Biochemist: The target is a UPF0033 domain-containing protein: MDCTQLRCPMPIVKLSRELKQMTTGQTLAVEASDPAFASDVRAWVRTMGYELLEFTEGPVKKAVIRKP

The starting antibody Fv, numbered sequentially along each chain, is: VH: EVKLVESGGGLVQPGGSLKLSCAASGITVSSSYMSWVRQTPEKRLEWVAYIRPDGGTAYYPDTVKGRFTISRDNAKNSLYLQMSSLRSEDTAMYYCARESFDPEHGLYIDVWGAGTTVTVSS VL: DIQMTQSPSSLSASLGGKVTITCKASQDNDGFIAWYQHKPGKGPRLLIQYGDDLAPDIPSRFTGSGSGRDYSFSISNLEPEDIAIYYCLQMDTEDTFGGGTQLEIK

Predicted structure:
Amino acid sequence: MDCTQLRCPMPIVKLSRELKQMTTGQTLAVEASDPAFASDVRAWVRTMGYELLEFTEGPVKKAVIRKP
Amino acid sequence: EVKLVESGGGLVQPGGSLKLSCAASGITVSSSYMSWVRQTPEKRLEWVAYIRPDGGTAYYPDTVKGRFTISRDNAKNSLYLQMSSLRSEDTAMYYCARESFDPEHGLYIDVWGAGTTVTVSS
Amino acid sequence: DIQMTQSPSSLSASLGGKVTITCKASQDNDGFIAWYQHKPGKGPRLLIQYGDDLAPDIPSRFTGSGSGRDYSFSISNLEPEDIAIYYCLQMDTEDTFGGGTQLEIK
Repeated sequence: MDCTQLRCPMPIVKLSRELKQMTTGQTLAVEASDPAFASDVRAWVRTMGYELLEFTEGPVKKAVIRKP
Repeated sequence: EVKLVESGGGLVQPGGSLKLSCAASGITVSSSYMSWVRQTPEKRLEWVAYIRPDGGTAYYPDTVKGRFTISRDNAKNSLYLQMSSLRSEDTAMYYCARESFDPEHGLYIDVWGAGTTVTVSS
Repeated sequence: DIQMTQSPSSLSASLGGKVTITCKASQDNDGFIAWYQHKPGKGPRLLIQYGDDLAPDIPSRFTGSGSGRDYSFSISNLEPEDIAIYYCLQMDTEDTFGGGTQLEIK
């Protein structure tokens, strides 16, 4: 999933809609560029009870999220 | 019953400065997504500033970047837009706005003020 | 720099009819488009978010669709209260509004 053209918090909307359609145990990889993405995605997975399996910092940030 | 009331508009010469204020009630400005949007005389809507609740990171379009500054005062529950190096194309009705974020439904402006008019004329 | 080309700039329609307004982005915007209604003396009102997601308390006769660069907004069963200026908004790196469409009902 490519969110590199989105300003936060809009990547979270795209994540939320996609994960809603997924089944338990599936994973989603997301790329984003906004500096606030790290804080947004960590807050959101904590609130929803999802698992953040991987997070890589950089100009393009990458998150791997699992639906429990 | 969120209410936003803009003030500080007026007539200013090109190159001048003006500070707009937005008094909020029914929300806490420091914990909200807040923005300024303007409507030109041609009825075009233009976003001019956006501030996040956390850390207060601010975002601007290139048309105003370096000239406009969005800020807030937590003690007064108020939002501000400091405008400098004003140009005739900055003439508009300026709206203060609150944006609500819902991960399922998105980010949207759900409350607007009635606006304050800025006229930049030589 | 994303440009939003909104068409038409004005239109006229009959009560009970249907109108369609389009916005074309200069780049793919991934469905992050909203539609607003603006009446004199008030701030704009959100109708549709994320391309097709109806805002709270907005009647289903307002619809949005599209993908990539091409987005449409329709009002069916037109009512007198629908006389307004309508705007699309694209949200990604920067917020960009379309030029607006004045709706008249004859």

Structural biologist: Every structure and binding outcome here is predicted, not measured.

Biochemist: Do heavy R to V at position 52 and D to N at position 54 undermine the starting design?

Structural biologist: Yes, predicted binding weakens. Heavy R52 touches target A36 and forms a salt bridge with D40; valine reaches only C8. Neither residue at 54 makes steady contact, so the lost bridge is the likelier cause.

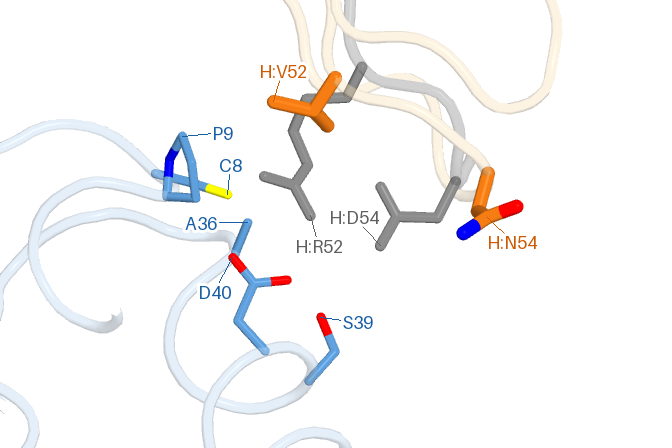
Heavy R52V and D54N near target C8, A36 and D40, with old side chains gray, new ones orange and target residues blue. Dashes in these pictures mark polar contacts in a single prediction; the text counts only contacts that most of the models share.

Biochemist: How does a candidate rank with heavy Y to S at position 33, D to Y at 54 and E to R at 104, plus light D to R at 30?

Structural biologist: Far below the start, with no reliable pose predicted. Originally, heavy Y33 rests against target P9, while heavy E104 and light D30 pair with target K20 and K14. Reversing both charges plausibly brings repulsion.

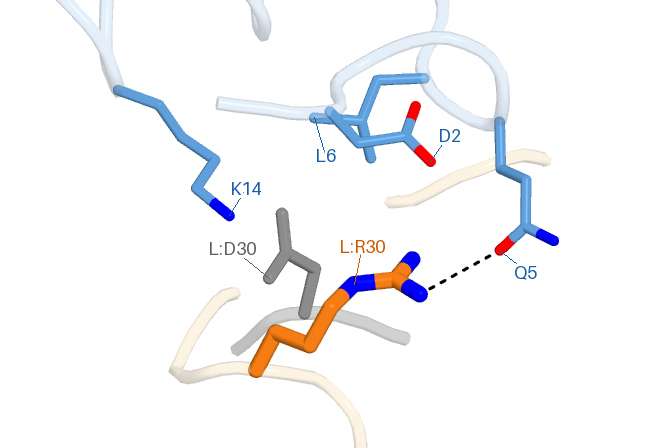
Light D30R near target L6 and K14.

Biochemist: Do heavy D to E at position 54 and light T to N at 93 improve the fit?

Structural biologist: No, predicted binding is about unchanged, so we keep the start. Heavy 54 still makes no steady contact. Light 93 gives up its hydrogen bonds to target Q5, which seem dispensable.

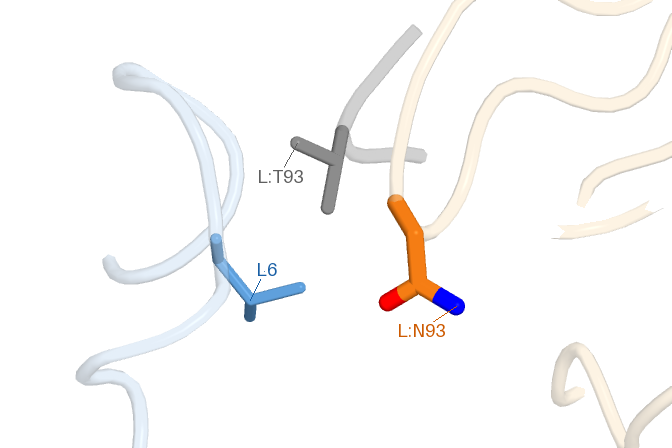
Light T93N near target L6, with the old binder laid onto the new pose.

Biochemist: Does it hurt to combine heavy P to L at position 103 with light G to T at 51, D to L at 92 and T to M at 93?

Structural biologist: No, predicted binding improves, and this becomes the working design. Light L92 and M93 trade hydrogen bonds for packing against target L6, K14 and Q5. Heavy 103 keeps target W44 but loses I12, and light 51 makes no steady contact. Added nonpolar surface may help, though no single change can take credit.

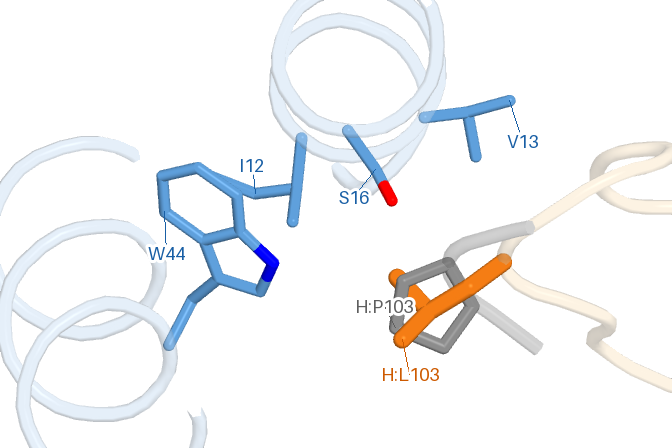
Heavy P103L near target I12 and W44.

Biochemist: Where does heavy F to D at position 101 rank?

Structural biologist: Far below the working design in the predictions. This CDR-H3 ring covers target P9 and V13, while aspartate holds neither. A charge probably suits that hydrophobic patch poorly.

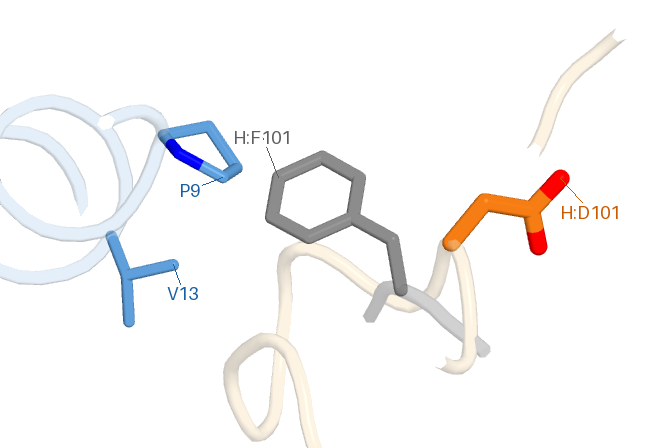
Heavy F101D near target P9 and V13.

Biochemist: Is heavy R to Y at position 52 more complementary?

Structural biologist: No, modelled binding worsens. Tyrosine still touches target A36 but cannot form the salt bridge with D40.

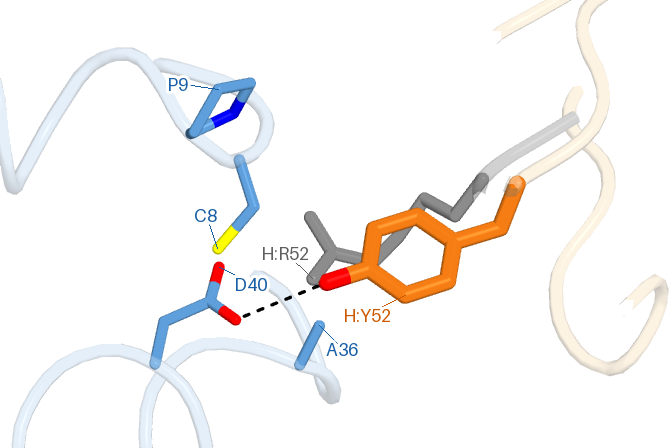
Heavy R52Y near target A36 and D40.

Biochemist: Does heavy R to H at position 52 undermine the working design?

Structural biologist: Yes, it is predicted to bind less well. Histidine keeps target A36 and hydrogen-bonds to D40, but this mostly neutral ring apparently cannot replace arginine's ion pair.

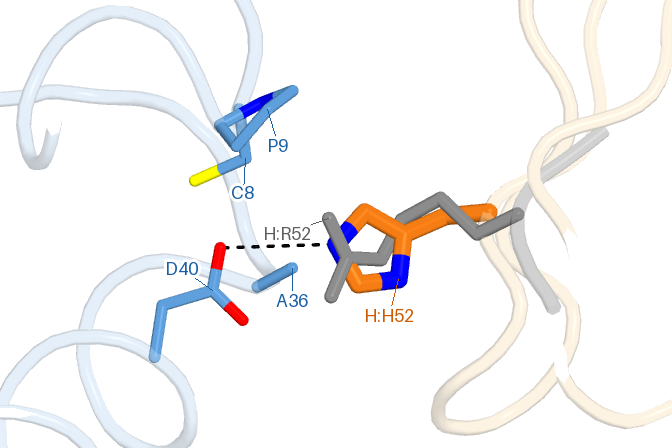
Heavy R52H near target A36 and D40.

Biochemist: How would you rank heavy Y to F at position 50 and R to E at 52, with light D to K at 30 and Y to R at 50?

Structural biologist: Far lower, and the predicted placement is uncertain. The tyrosines lose hydroxyls that bond to target R17 on the light side and the C8 backbone on the heavy side. In the earlier pose, the new charges would face like charges at target D40, K14 and R17, suggesting repulsion.

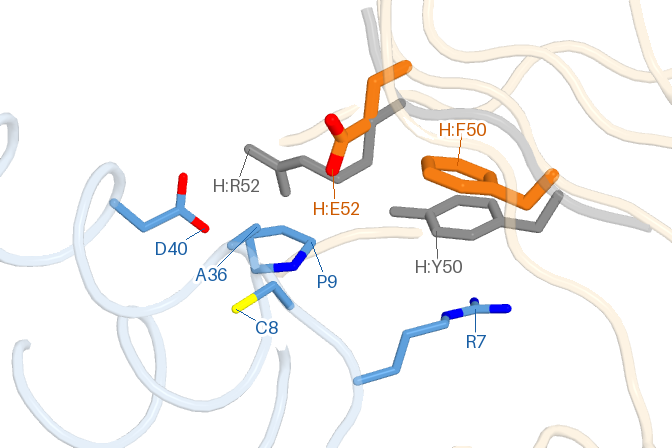
Heavy R52E and Y50F near target R7, C8 and D40, with the variant laid onto the earlier pose.

Biochemist: Does light L to V at position 92 improve the fit?

Structural biologist: No, predicted binding drops. Leucine in CDR-L3 lies against target L6 and K14, whereas valine only grazes Q5, L6 and R7. It seems too short.

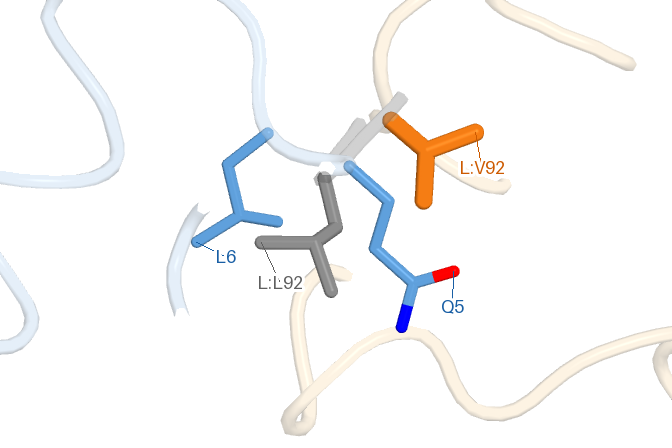
Light L92V near target Q5 and L6, with the old binder laid onto the new pose.

Biochemist: Do light D to E at position 30 and E to L at 94 cost anything?

Structural biologist: No, they improve predicted binding, and both enter the working design. Light D30 only brushes target K14 by now, while the longer glutamate forms a salt bridge with it. Light 94 goes from no steady contact to grazing target R7. Either change may contribute.

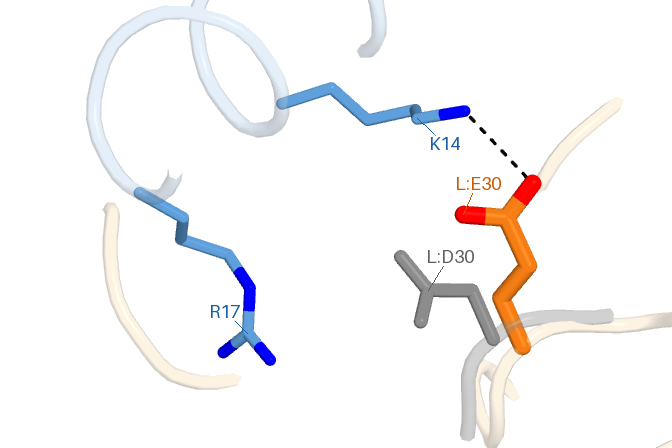
Light D30E near target K14 and R17.

Biochemist: Where do heavy L to Y at position 107 and light L to N at 92 place a candidate?

Structural biologist: Far below the working design, as modelled. Heavy 107 keeps target P9 but loses R7 and M10. Light 92 swaps L6 packing and a backbone bond with R7 for a hydrogen bond to K14, possibly a poor trade.

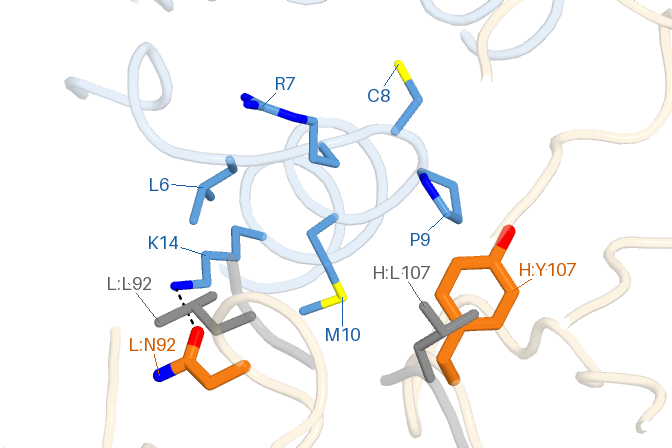
Heavy L107Y and light L92N near target L6, R7, P9, M10 and K14.

Biochemist: Is light L to I at position 94 a better match?

Structural biologist: No, computed binding worsens. A faint contact with target R7 disappears, and heavy R52 and Y59 lose target C8. The effect may be indirect, since light 94 contributes so little contact itself.

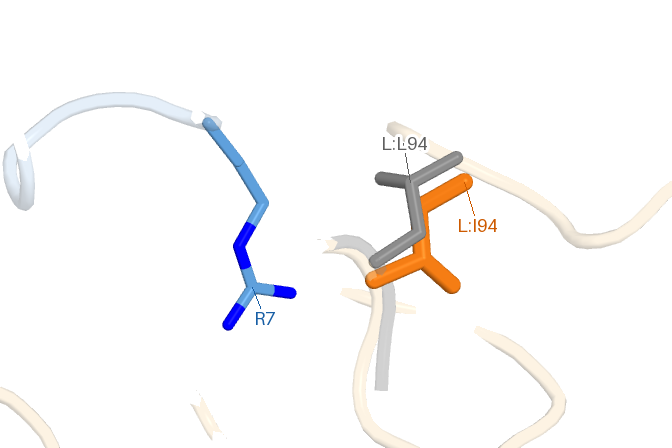
Light L94I near target R7.

Biochemist: Do heavy D to G at position 54, F to L at 101 and L to F at 107, with light M to Q at 93, set things back?

Structural biologist: Yes, predicted binding falls. Heavy 101 keeps target P9 and heavy 54 still has no steady partner, but heavy 107 loses M10 and light 93 loosens from Q5 and L6. Thinner packing may be responsible.

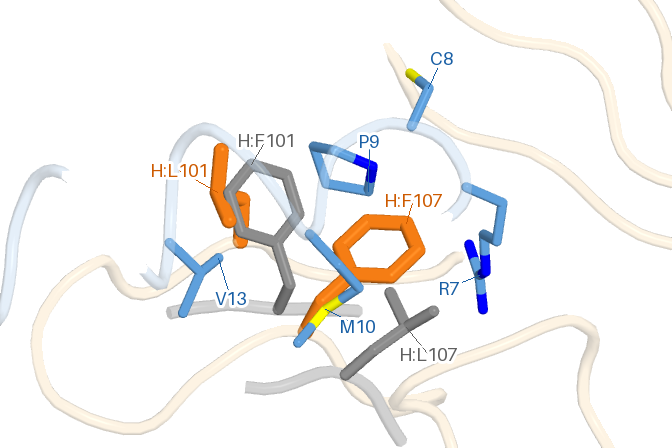
Heavy L107F and F101L near target R7, P9 and M10.

Biochemist: How does heavy R to K at position 52 compare?

Structural biologist: It is predicted to be far worse. Lysine retains target C8, A36 and the D40 salt bridge, so its own contacts don't explain the drop. Elsewhere, heavy L103 loses target S16, and light L92 its backbone bond with R7.

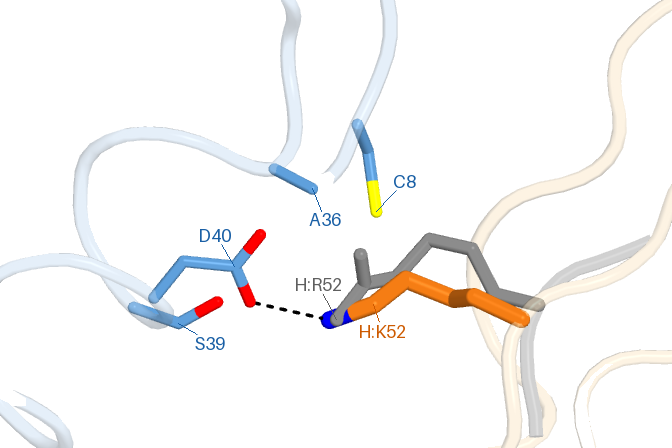
Heavy R52K near target C8, A36 and D40.

Biochemist: Does heavy L to G at position 107 improve complementarity?

Structural biologist: Yes, predicted binding improves, and this is the new working design. Leucine contacts target R7, P9 and M10, while glycine just skims M10. However, heavy F101 now reaches R7 and M10, and light M91 reaches R7. Removing the side chain seems to let neighbors settle in.

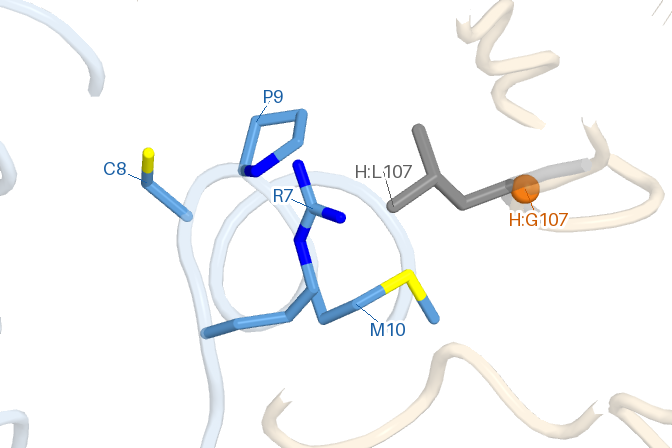
Heavy L107G near target R7, P9 and M10.

Biochemist: Do heavy Y to H at position 33, Y to F at 50 and Y to W at 59, with light F to Y at 32, weaken it?

Structural biologist: Yes, greatly, in the predictions. All three heavy positions lose target C8, and 59 also loses its hydrogen bond to D34, despite new packing. Light 32 exchanges target V13 and R17 for K14. These rings seem not to be interchangeable, at least together.

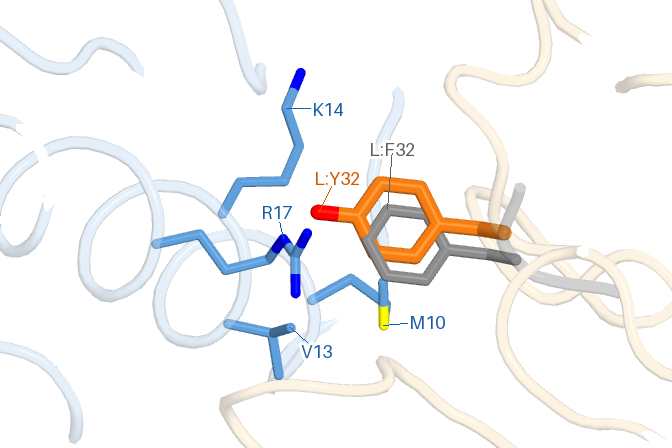
Light F32Y near target M10, V13, K14 and R17.

Biochemist: What rank goes to heavy H to Y at position 105 with G to F at 107?

Structural biologist: A far lower predicted one. Heavy 105 makes no steady contact either way. Heavy F107 meets target R7 and P9, but heavy F101 and light M91 lose the contacts gained with glycine, which suggests crowding.

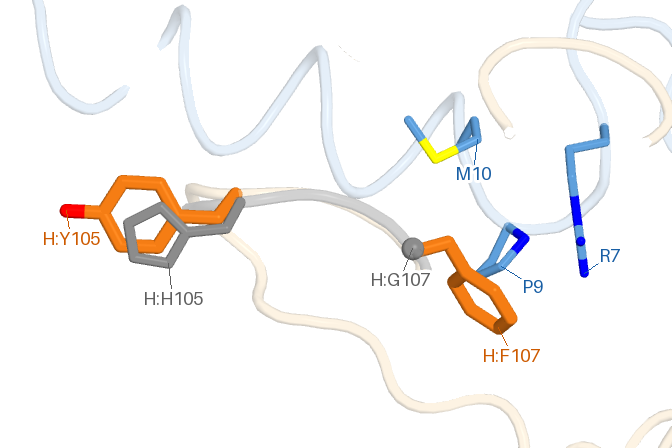
Heavy G107F and H105Y near target R7, P9 and M10.

Biochemist: Does the fit improve with heavy Y to L at position 50 and E to L at 99, plus light L to V at 92 and D to E at 95?

Structural biologist: No, predicted binding is much worse. Heavy 99 and light 95 both lose salt bridges with target R7, heavy 50 loses R7 and C8, and light 92 keeps only L6. Stripping R7 of partners is the likely cost.

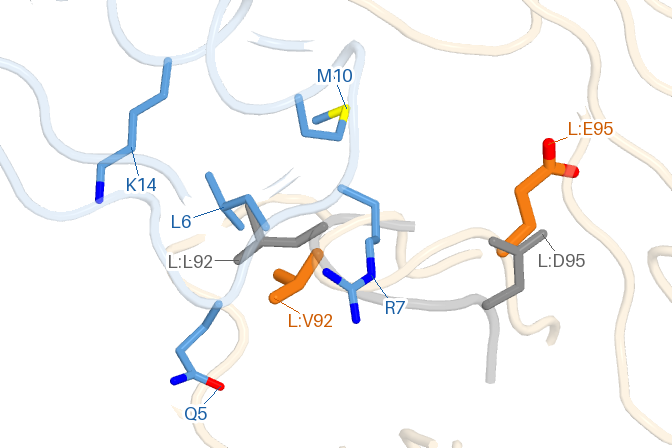
Light L92V and D95E near target L6, R7 and M10.

Biochemist: Which design is best overall?

Structural biologist: The one carrying heavy L103 and G107 with light E30, T51, L92, M93 and L94. It is predicted to bind far better than the start, with a confidently modelled interface: VH: EVKLVESGGGLVQPGGSLKLSCAASGITVSSSYMSWVRQTPEKRLEWVAYIRPDGGTAYYPDTVKGRFTISRDNAKNSLYLQMSSLRSEDTAMYYCARESFDLEHGGYIDVWGAGTTVTVSS VL: DIQMTQSPSSLSASLGGKVTITCKASQDNEGFIAWYQHKPGKGPRLLIQYTDDLAPDIPSRFTGSGSGRDYSFSISNLEPEDIAIYYCLQMLMLDTFGGGTQLEIK

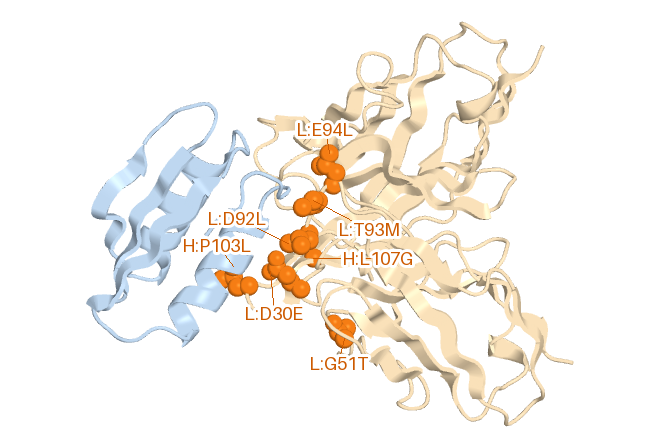
The final complex, target pale blue and binder pale orange, with side chains that differ from the start as orange spheres.

Biochemist: What does this target want from a binder?

Structural biologist: The predictions favor matched charges: heavy E99 and light D95 for target R7, light E30 for K14, heavy E104 for K20, and specifically arginine at heavy 52 for D40.

They also favor close packing along the target's Q5 to V13 stretch, from tyrosines at heavy 33, 50 and 59, phenylalanines at heavy 101 and light 32, leucine at light 92 and methionine at light 93. Glycine at heavy 107 appears to leave room for it.

They disfavor reversed charges, aspartate at heavy 101, a shorter side chain at light 92 and bulk at heavy 107. Several of these preferences come from grouped changes, so the firmest concern heavy 52, 101 and 107 and light 92 and 94, each changed alone.